# Antibody Fv substitutions against a Streptomyces PqqD family protein

The target is a PqqD family protein from Streptomyces: MRSENGLETQVLPDGKVDFFLPRTGLRHRCGPTGTLMWIVLQRQDWQPERAAEVLAEQWGIASESLRPEVDAWVSHFHNEGLVRRCSA

The starting Fv, with heavy (H:) and light (L:) chains each numbered sequentially: VH: EVQLVQSGAEVKKPGESLKISCKGSGYTFTDYLIGWVRQMPGKGLEWMGDIDMKINIITYSEKFKVQVTISADKSISTAYLQWSSLKASDTAMYYCARIFGLESDIFNLRFDYWGQGTLVTVSS VL: DIVMTQTPLSLSVTPGQPASISCRSSQSTSEGLFPSSLHWYLQKPGQSPQLLIYKTSNRASGVPDRFSGSGSGTDFTLKISRVEAEDVGVYYCSQSSIGSTTFGQGTKVEIK

In silico complex, binder last:
């Protein structure tokens, strides 16, 4: 997975994140949880197990407890057209 | 050694455009954020916004979000702060700083290395 | 918006004596949209700011052990056990998180 080419991403003062893809006119907005997931997943190269470990350390809980929510956010971002599958 | 080198001092008139730069060296430029901080004469520090070049996220302070544009050119390890129309109230020192945003410590963002500052003077 | 309030705004200290600077946040570091961290910066006269203390109590590289930070929630303190001439400058606290960074007004420390 990686973000779509040309995707414009801005974090808003209220913690939300705005996405805009000029090529297609796509616009999407997530709440603060989506902001956090987007940042962590991108920093971890879209590796959901690594993203869950980073979040788990911050919250002091087991990473396997977070993994289903991280996976759901990956699917959400993909279904919204914000990320694409990398070819091998 | 981590270094952030900013473009030189500017003397401008109201209404002119300006783009100042911040070049990072001694580290992998895209692994960190670059933040911009304003210091008006005799005043404290004000965060203006930052850019994460790895994940292409720009964050603006609400105060500055319509006043400036933050951008970067990753190929030359350089971040930019830009005004389309300067005002006399834009007279200030502008710092860039590297923001340490950890893979495992994402809530502890801190400005660990600072540029030398760019003095911008806007007068009629 | 988070407001950071520093007390005092100015401090004159006899060399070798302790100094203490308070920083109060309008929002707890453990609450809000994202968890955040409290940091301290020093701007010496004519210089760029430099990181002094991060994550409340950790000294940045090269910072002498006479500097210490403490606090939690909304109330944080920077202490200098024995002020030296090189410690003159303006001290800023900062609360940083994803999407937001706020500095205190600064505390000017001078030698008396």
């Amino acid at each position: 997975m990686r973000s779509e080419n040309g995707l414009e991403t801005q974090v808003l003062p209220d913690g939300k994140v705005d996405f805009f893809l000029p090529r297609t006119g796509l616009r999407h907005r997530c709440g603060p949880t989506g902001t956090l997931m987007w940042i962590v997943l991108q920093r971890q190269d879209w590796q959901p197990e690594r993203a869950a470990e980073v979040l788990a350390e911050q919250w002091g809980i087991a990473s396997e407890s977070l993994r289903p929510e991280v996976d759901a956010w990956v699917s959400h971002f993909h279904n919204e057209g914000l990320v694409r599958r990398c070819s091998a | 050694e981590v270094q952030l080198v900013q473009s030189g001092a500017e003397v401008k008139k109201p209404g002119e455009s300006l783009k100042i730069s911040c070049k990072g060296s001694g580290y992998t430029f895209t692994d960190y954020l670059i933040g911009w901080v304003r210091q008006m004469p005799g005043k404290g520090l004000e965060w203006m916004g930052d850019i994460d070049m790895k994940i292409n996220i720009i964050t603006y302070s609400e105060k500055f979000k319509v006043q400036v544009t933050i951008s970067a050119d990753k190929s030359i390890s350089t971040a930019y702060l830009q005004w389309s129309s300067l005002k006399a109230s834009d007279t200030a020192m502008y710092y860039c700083a590297r923001i340490f945003g950890l893979e495992s410590d994402i809530f502890n963002l801190r400005f660990d290395y600072w540029g030398q500052g760019t003095l911008v003077t806007v007068s009629s | 918006d988070i407001v950071m309030t520093q007390t005092p705004l100015s401090l004159s200290v006899t060399p070798g004596q302790p100094a203490s600077i308070s920083c109060r946040s309008s929002q707890s570091t453990s609450e809000g949209l994202f968890p955040s961290s409290l940091h301290w910066y020093l701007q010496k006269p004519g210089q760029s700011p430099q990181l002094l203390i991060y994550k409340t109590s950790n000294r940045a590289s090269g910072v002498p052990d006479r500097f210490s930070g403490s606090g939690s929630g909304t109330d944080f303190t920077l202490k200098i056990s024995r002020v030296e001439a090189e410690d003159v400058g303006v001290y800023y606290c900062s609360q940083s998180s994803i999407g937001s960074t706020t500095f205190g007004q600064g505390t000017k420390v001078e030698i008396k």

All structures and binding changes described here are computed predictions, not experimental observations.

## CDR-H2 and CDR-L1

In step 1, the binder carrying H:Ile57Met is predicted to track the starting design closely. In CDR-H2, H:Ile57 lies against target residues Thr9, Val11, Trp38 and Ile39 (target residues carry no prefix). Methionine keeps all but Trp38, and H:Leu102 gains a contact with Ile39. A flexible hydrophobic side chain seems to serve as well as a branched one, and the starting design remains the current lead.

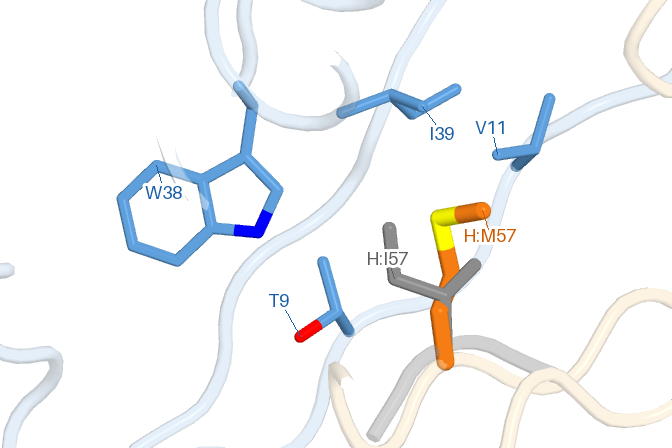
H:Ile57Met beside Thr9, Val11, Trp38 and Ile39, with the old side chain in gray, the new one in orange and target residues in blue. Each close-up shows one of several predicted models, with close polar atoms joined by dashes; the text follows the consensus of the predictions, so the two can differ.

In step 2, the L:Leu33Asn/L:Phe34Leu variant is modelled to bind about as well as the current lead. In CDR-L1, L:Leu33 rests on Asp14; asparagine keeps that contact, hydrogen bonds to the Asp14 backbone and reaches Pro32. L:Phe34 covers Gly15, Pro32 and Thr35, whereas the smaller leucine misses Thr35. Framework residue H:Glu62 also leaves Pro13. Gains and losses may cancel, and neither substitution is kept.

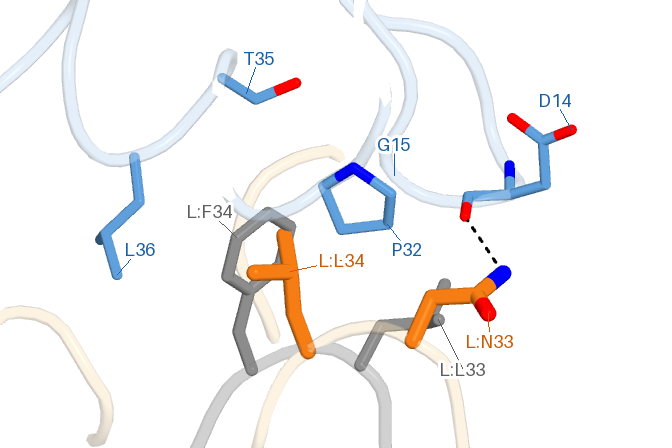
L:Leu33Asn/L:Phe34Leu with Asp14, Gly15, Pro32, Thr35 and Leu36.

## The target strand and the helix around Arg43

With H:Asp31Thr/H:Thr59Ile in step 3, the binder is predicted to bind less tightly. In the current lead, the backbone of H:Asp31 in CDR-H1 hydrogen bonds to Arg43, and H:Thr59 in CDR-H2 sits against Val11 of the target strand. The variant cannot be placed reliably on the target, so its contacts offer no explanation and neither substitution can be singled out. Both are dropped.

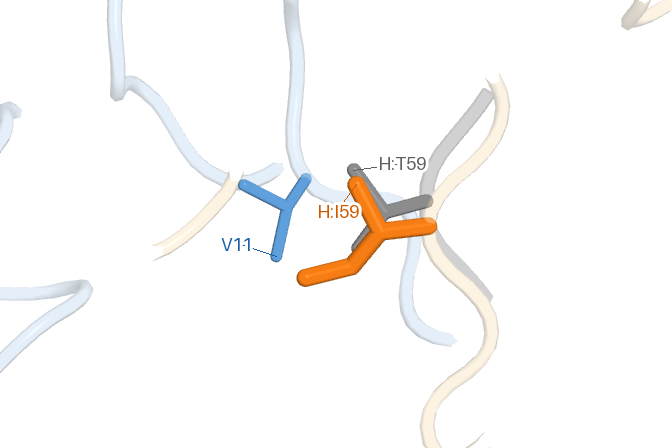
H:Thr59Ile next to Val11.

As long as H:Asp52Ser/H:Ile58Leu is included (step 4), the binder is expected to fall far behind the current lead. H:Asp52 in CDR-H2 forms a salt bridge with Arg43, while H:Ile58 pairs backbone to backbone with Thr9 and Val11. The variant's binding mode is uncertain. Leucine can in principle make the same backbone bonds, whereas serine cannot supply the charge, but this pair does not separate the two effects.

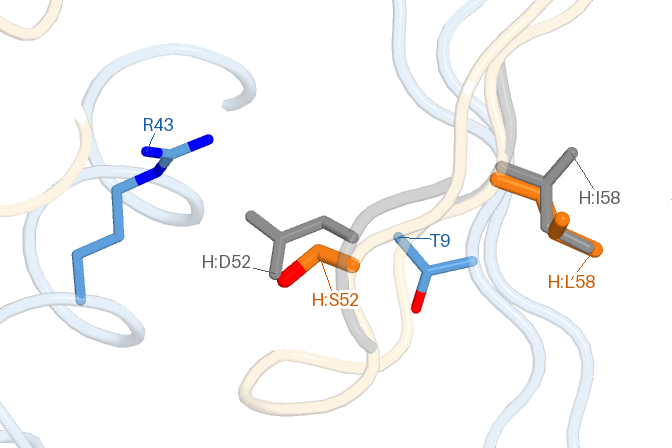
H:Asp52Ser/H:Ile58Leu with Thr9 and Arg43.

The H:Asp31Arg variant of step 5 has about the same predicted affinity as the current lead. The hydrogen bond to Arg43 survives the charge reversal, presumably because it comes from the binder's main chain. H:Lys54 gains a salt bridge with Asp45 without evident benefit, and the substitution is not kept.

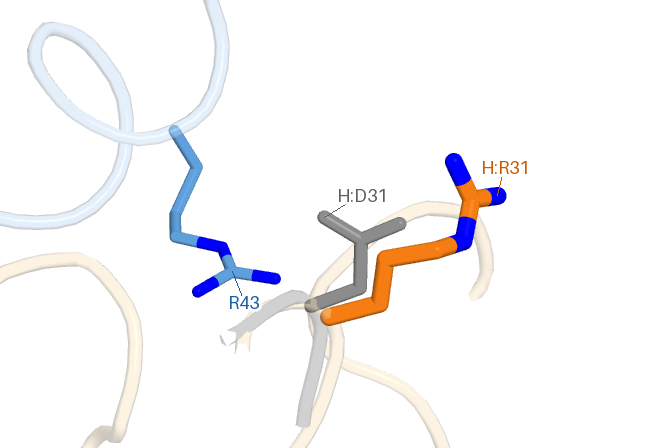
H:Asp31Arg next to Arg43.

With H:Ser104Asp in step 6, the modelled binder appears to bind about as tightly. This CDR-H3 residue also uses its backbone, bonding to Gln58 before and after, which may explain the tolerance. L:Ile98 in CDR-L3 loses its contact with Ile39 at no apparent net cost. The current lead is unchanged.

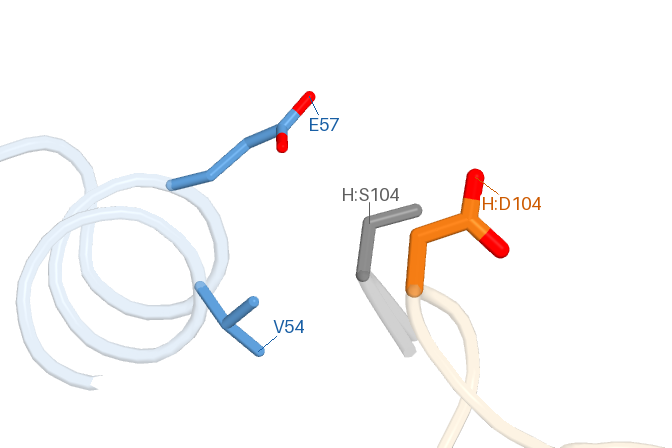
H:Ser104Asp with Val54 and Glu57.

When H:Asp52Leu/L:Ile98Arg is included in step 7, the binder is predicted to underperform the current lead by a wide margin. Leucine removes the charge that pairs with Arg43, and arginine puts a charge where L:Ile98 meets hydrophobic Ile39. Either could be harmful, and no dependable model of the complex is available to distinguish them.

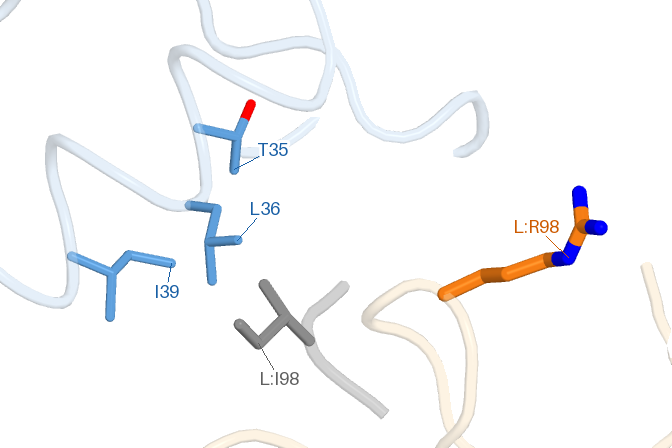
L:Ile98Arg laid onto the earlier design's pose, with Thr35, Leu36 and Ile39.

In step 8, the H:Asp52Trp variant is computed to bind far worse, and its position on the target is unresolved. As a lone substitution, it shows that this site matters. Tryptophan cannot form the salt bridge to Arg43, although its bulk could also be responsible.

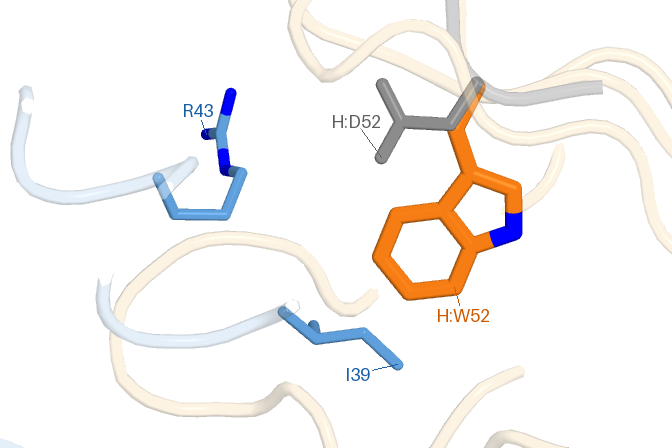
H:Asp52Trp with Ile39 and Arg43.

With H:Ile55Lys in step 9, predicted binding is weaker. H:Ile55 in CDR-H2 leans on Ile39 and Gln42 of the target helix. The variant has no well-defined placement, but lysine plausibly suffers from bringing a positive charge onto a partly nonpolar surface near Arg43.

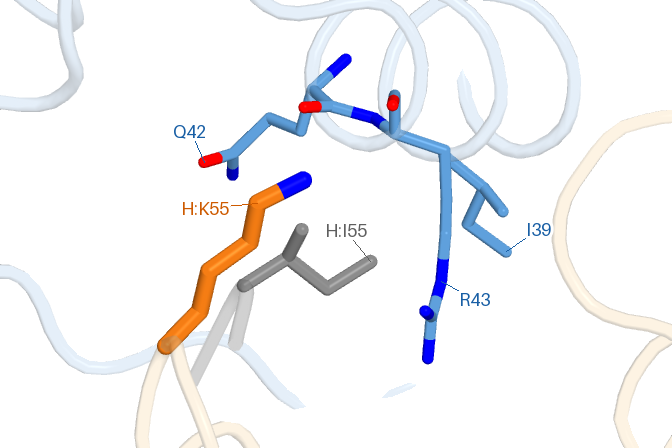
H:Ile55Lys laid onto the earlier design's pose, with Ile39, Gln42 and Arg43.

Carrying H:Asp52Ser alone in step 10, the binder is expected to trail far behind the current lead, again without a trustworthy bound structure. This substitution is therefore enough to produce a loss like that of step 4. Because small serine and bulky tryptophan both fare so poorly, the missing salt bridge to Arg43 is a likelier cause than size.

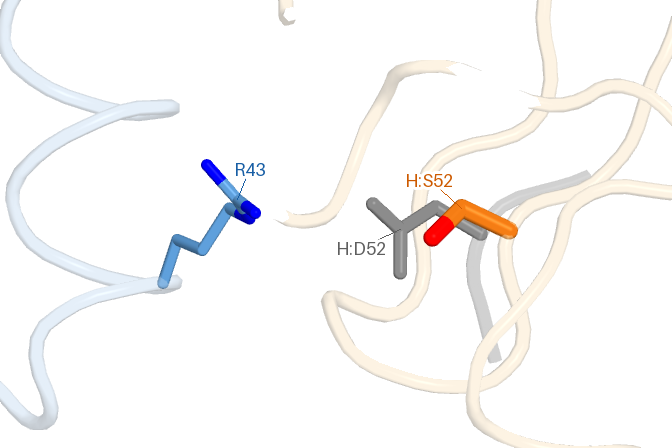
H:Asp52Ser next to Arg43.

The H:Gly101Phe variant of step 11 is predicted to bind the target better. Glycine at this CDR-H3 position makes no consistent target contact, whereas phenylalanine lies against Arg43. Aromatic rings associate favorably with the flat, cationic end of arginine and with its aliphatic stem, which may account for the gain. This variant becomes the current lead.

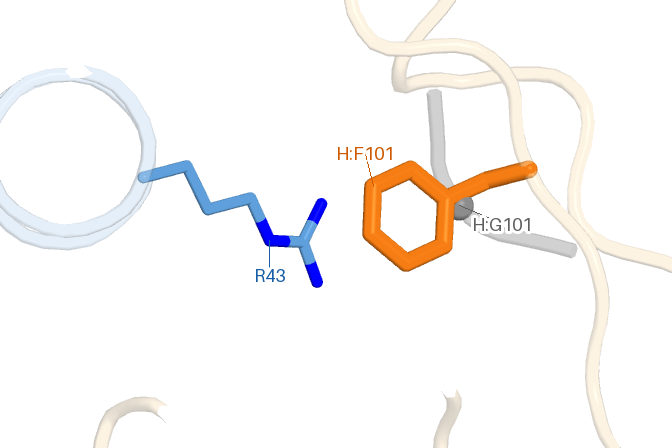
H:Gly101Phe next to Arg43.

## CDR-H2 along the target strand

With H:Asn56Leu in step 12, the binder is modelled to bind less tightly than the new lead. Both asparagine and leucine only graze Thr9, but the neighboring H:Ile55 loses a backbone hydrogen bond to Gln42. Asparagine may support the loop's shape, although the direct contacts do not explain the result.

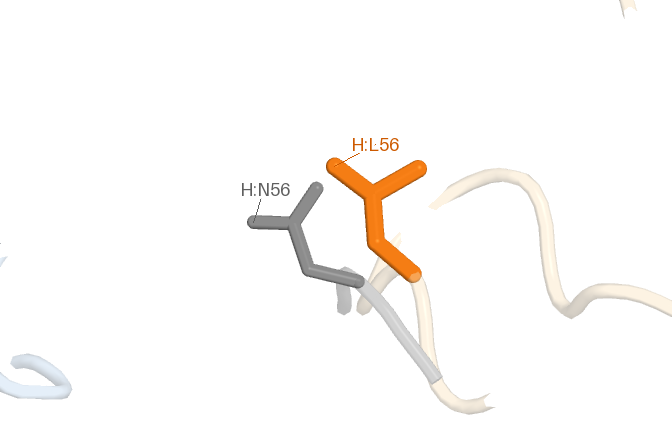
H:Asn56Leu, with no target residue near enough to be drawn.

As long as H:Thr59Ile is present (step 13), the binder is predicted to underperform the current lead. Isoleucine still touches Val11, and H:Ser104 gains a backbone bond to Gln58, but H:Ile58 loses its main-chain pairing with Thr9 and Val11. The larger, nonpolar side chain seems to disturb the alignment of the strands, and it may also have contributed to step 3. Threonine stays.

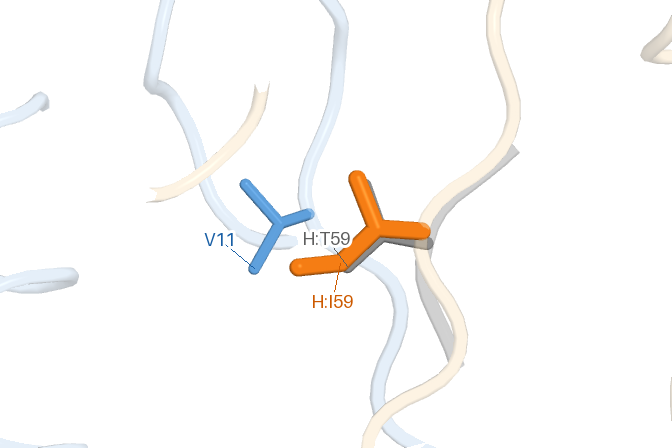
H:Thr59Ile beside Val11.

## The target surface from Arg43 to Arg50

In step 14, the H:Glu103Lys variant is computed to bind better. The CDR-H3 glutamate hydrogen bonds to Gln44; lysine bonds to Gln44 through its own backbone and forms a salt bridge with Asp45, although it also approaches the positive Arg50. Elsewhere, H:Ile106 meets Val40 and L:Pro35 meets Gln58, while H:Ile55 gives up its Ile39 contact and its backbone bond to Gln42. The new ion pair and packing apparently outweigh these costs, and H:Glu103Lys joins H:Gly101Phe in the current lead.

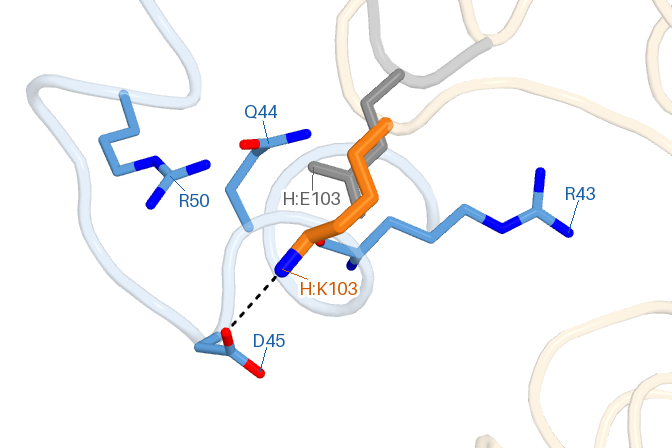
H:Glu103Lys with Arg43, Gln44, Asp45 and Arg50.

With H:Asp52Lys in step 15, predicted binding is far weaker, and no reliable complex emerges. Lysine replaces the acidic partner of Arg43 with a like charge, probably turning attraction into repulsion. Even with the two CDR-H3 substitutions, the binder appears to depend on H:Asp52.

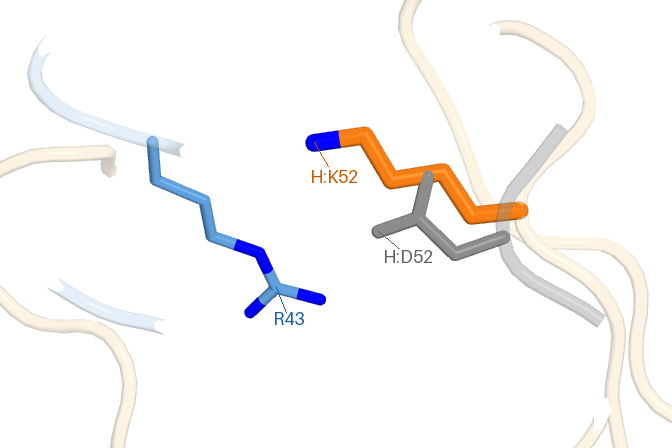
H:Asp52Lys laid onto the earlier design's pose, next to Arg43.

## The CDR-L1 patch and the CDR-H2 strand

When L:Phe34Gln is included in step 16, the binder is expected to fall short of the current lead. Here L:Phe34 spans Gly15, Thr35 and Leu36, and glutamine retains only Leu36. New contacts from H:Ile106 to Val54 and from L:Leu33 to Trp59, including a backbone hydrogen bond in the latter pair, do not compensate. This patch seems to prefer a nonpolar side chain.

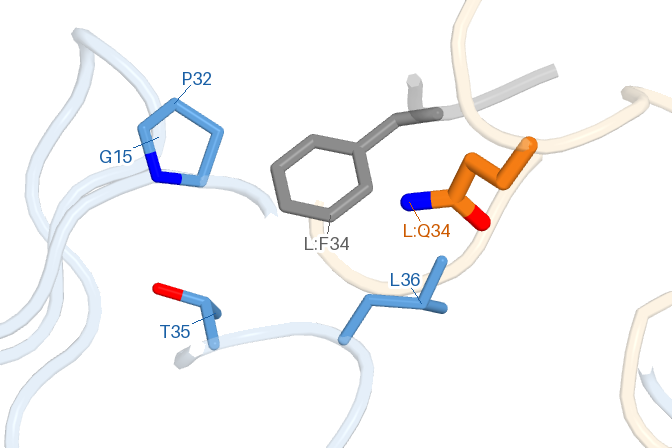
L:Phe34Gln with Gly15, Pro32, Thr35 and Leu36.

The H:Asn56Gln/L:Phe34Leu variant of step 17 is predicted to bind worse. In the current lead, H:Asn56 hydrogen bonds to the backbone of Leu7, whereas the longer glutamine merely brushes Leu7 and Thr9. L:Leu34 keeps Leu36 but loses Gly15 and Thr35. Either loss could matter, and since leucine is tolerated alongside L:Asn33 in step 2, it cannot be assumed to be the cause. Neither substitution is kept.

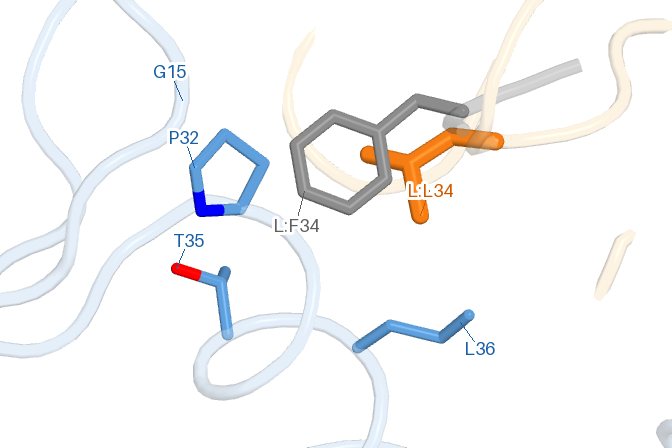
L:Phe34Leu with Gly15, Pro32, Thr35 and Leu36.

With H:Ile57Met/H:Ile58Trp in step 18, the binder is modelled to bind far more tightly. Methionine keeps the contacts of H:Ile57 with Thr9 and Ile39 and adds Val11. Tryptophan preserves the backbone pairing with Thr9 and Val11 while laying its broad side chain against Glu8, and H:Asn56 gains a backbone hydrogen bond to Thr9. Fuller coverage of the target strand probably explains the gain. The neutral result for methionine in step 1 points toward tryptophan, but that background differs and tryptophan is never tested alone, so the credit belongs to the pair. Both are kept.

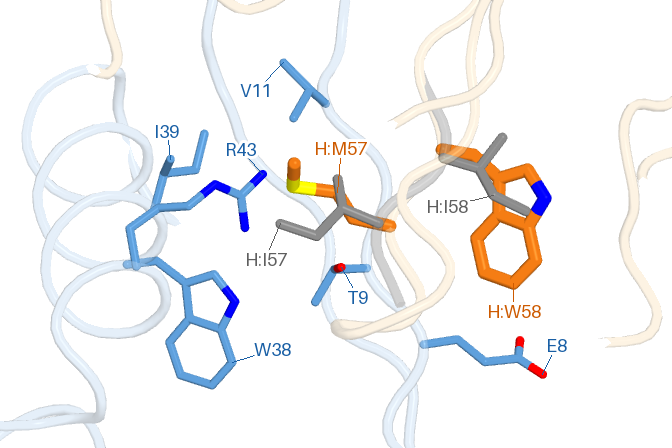
H:Ile57Met/H:Ile58Trp with Glu8, Thr9, Val11, Trp38, Ile39 and Arg43.

## The whole interface

The best design overall carries H:Ile57Met/H:Ile58Trp/H:Gly101Phe/H:Glu103Lys. It is predicted to bind far better than the starting design, with a confidently modelled interface.

Its sequence is: VH: EVQLVQSGAEVKKPGESLKISCKGSGYTFTDYLIGWVRQMPGKGLEWMGDIDMKINMWTYSEKFKVQVTISADKSISTAYLQWSSLKASDTAMYYCARIFFLKSDIFNLRFDYWGQGTLVTVSS VL: DIVMTQTPLSLSVTPGQPASISCRSSQSTSEGLFPSSLHWYLQKPGQSPQLLIYKTSNRASGVPDRFSGSGSGTDFTLKISRVEAEDVGVYYCSQSSIGSTTFGQGTKVEIK

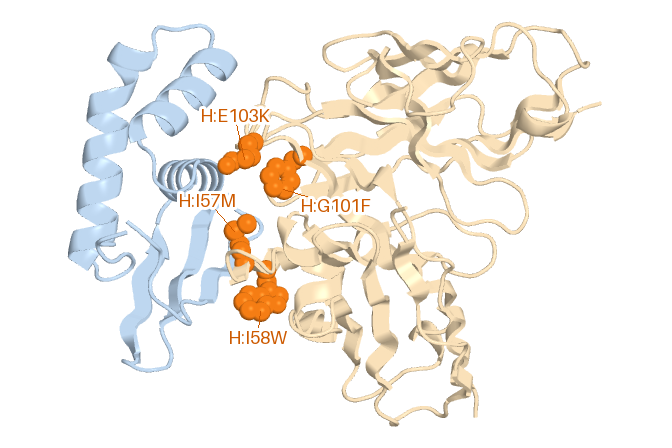
The final complex, with the target in pale blue, the binder in pale orange and the side chains that differ from the start as orange spheres.

The predictions favor, above all, an acidic partner for Arg43: every variant that replaces H:Asp52, whether with a small, hydrophobic, aromatic or basic residue, fares far worse. Around that salt bridge, they favor an aromatic ring at H:101 against Arg43 and a lysine at H:103 within reach of Asp45.

Along the target strand, they favor intact backbone pairing with Thr9 and Val11, together with the large hydrophobic pair H:Met57 and H:Trp58, flanked by the short polar residues H:Asn56 and H:Thr59. Nonpolar side chains suit H:55 on the helix and L:34 over Gly15, Thr35 and Leu36. H:31 and H:104, which bond through their backbones, each tolerate a change in charge.

The changes to avoid, by these predictions, are removing the charge at H:52, placing lysine at H:55, putting larger aliphatic residues at H:56 or H:59, and exchanging the ring at L:34 for a polar amide.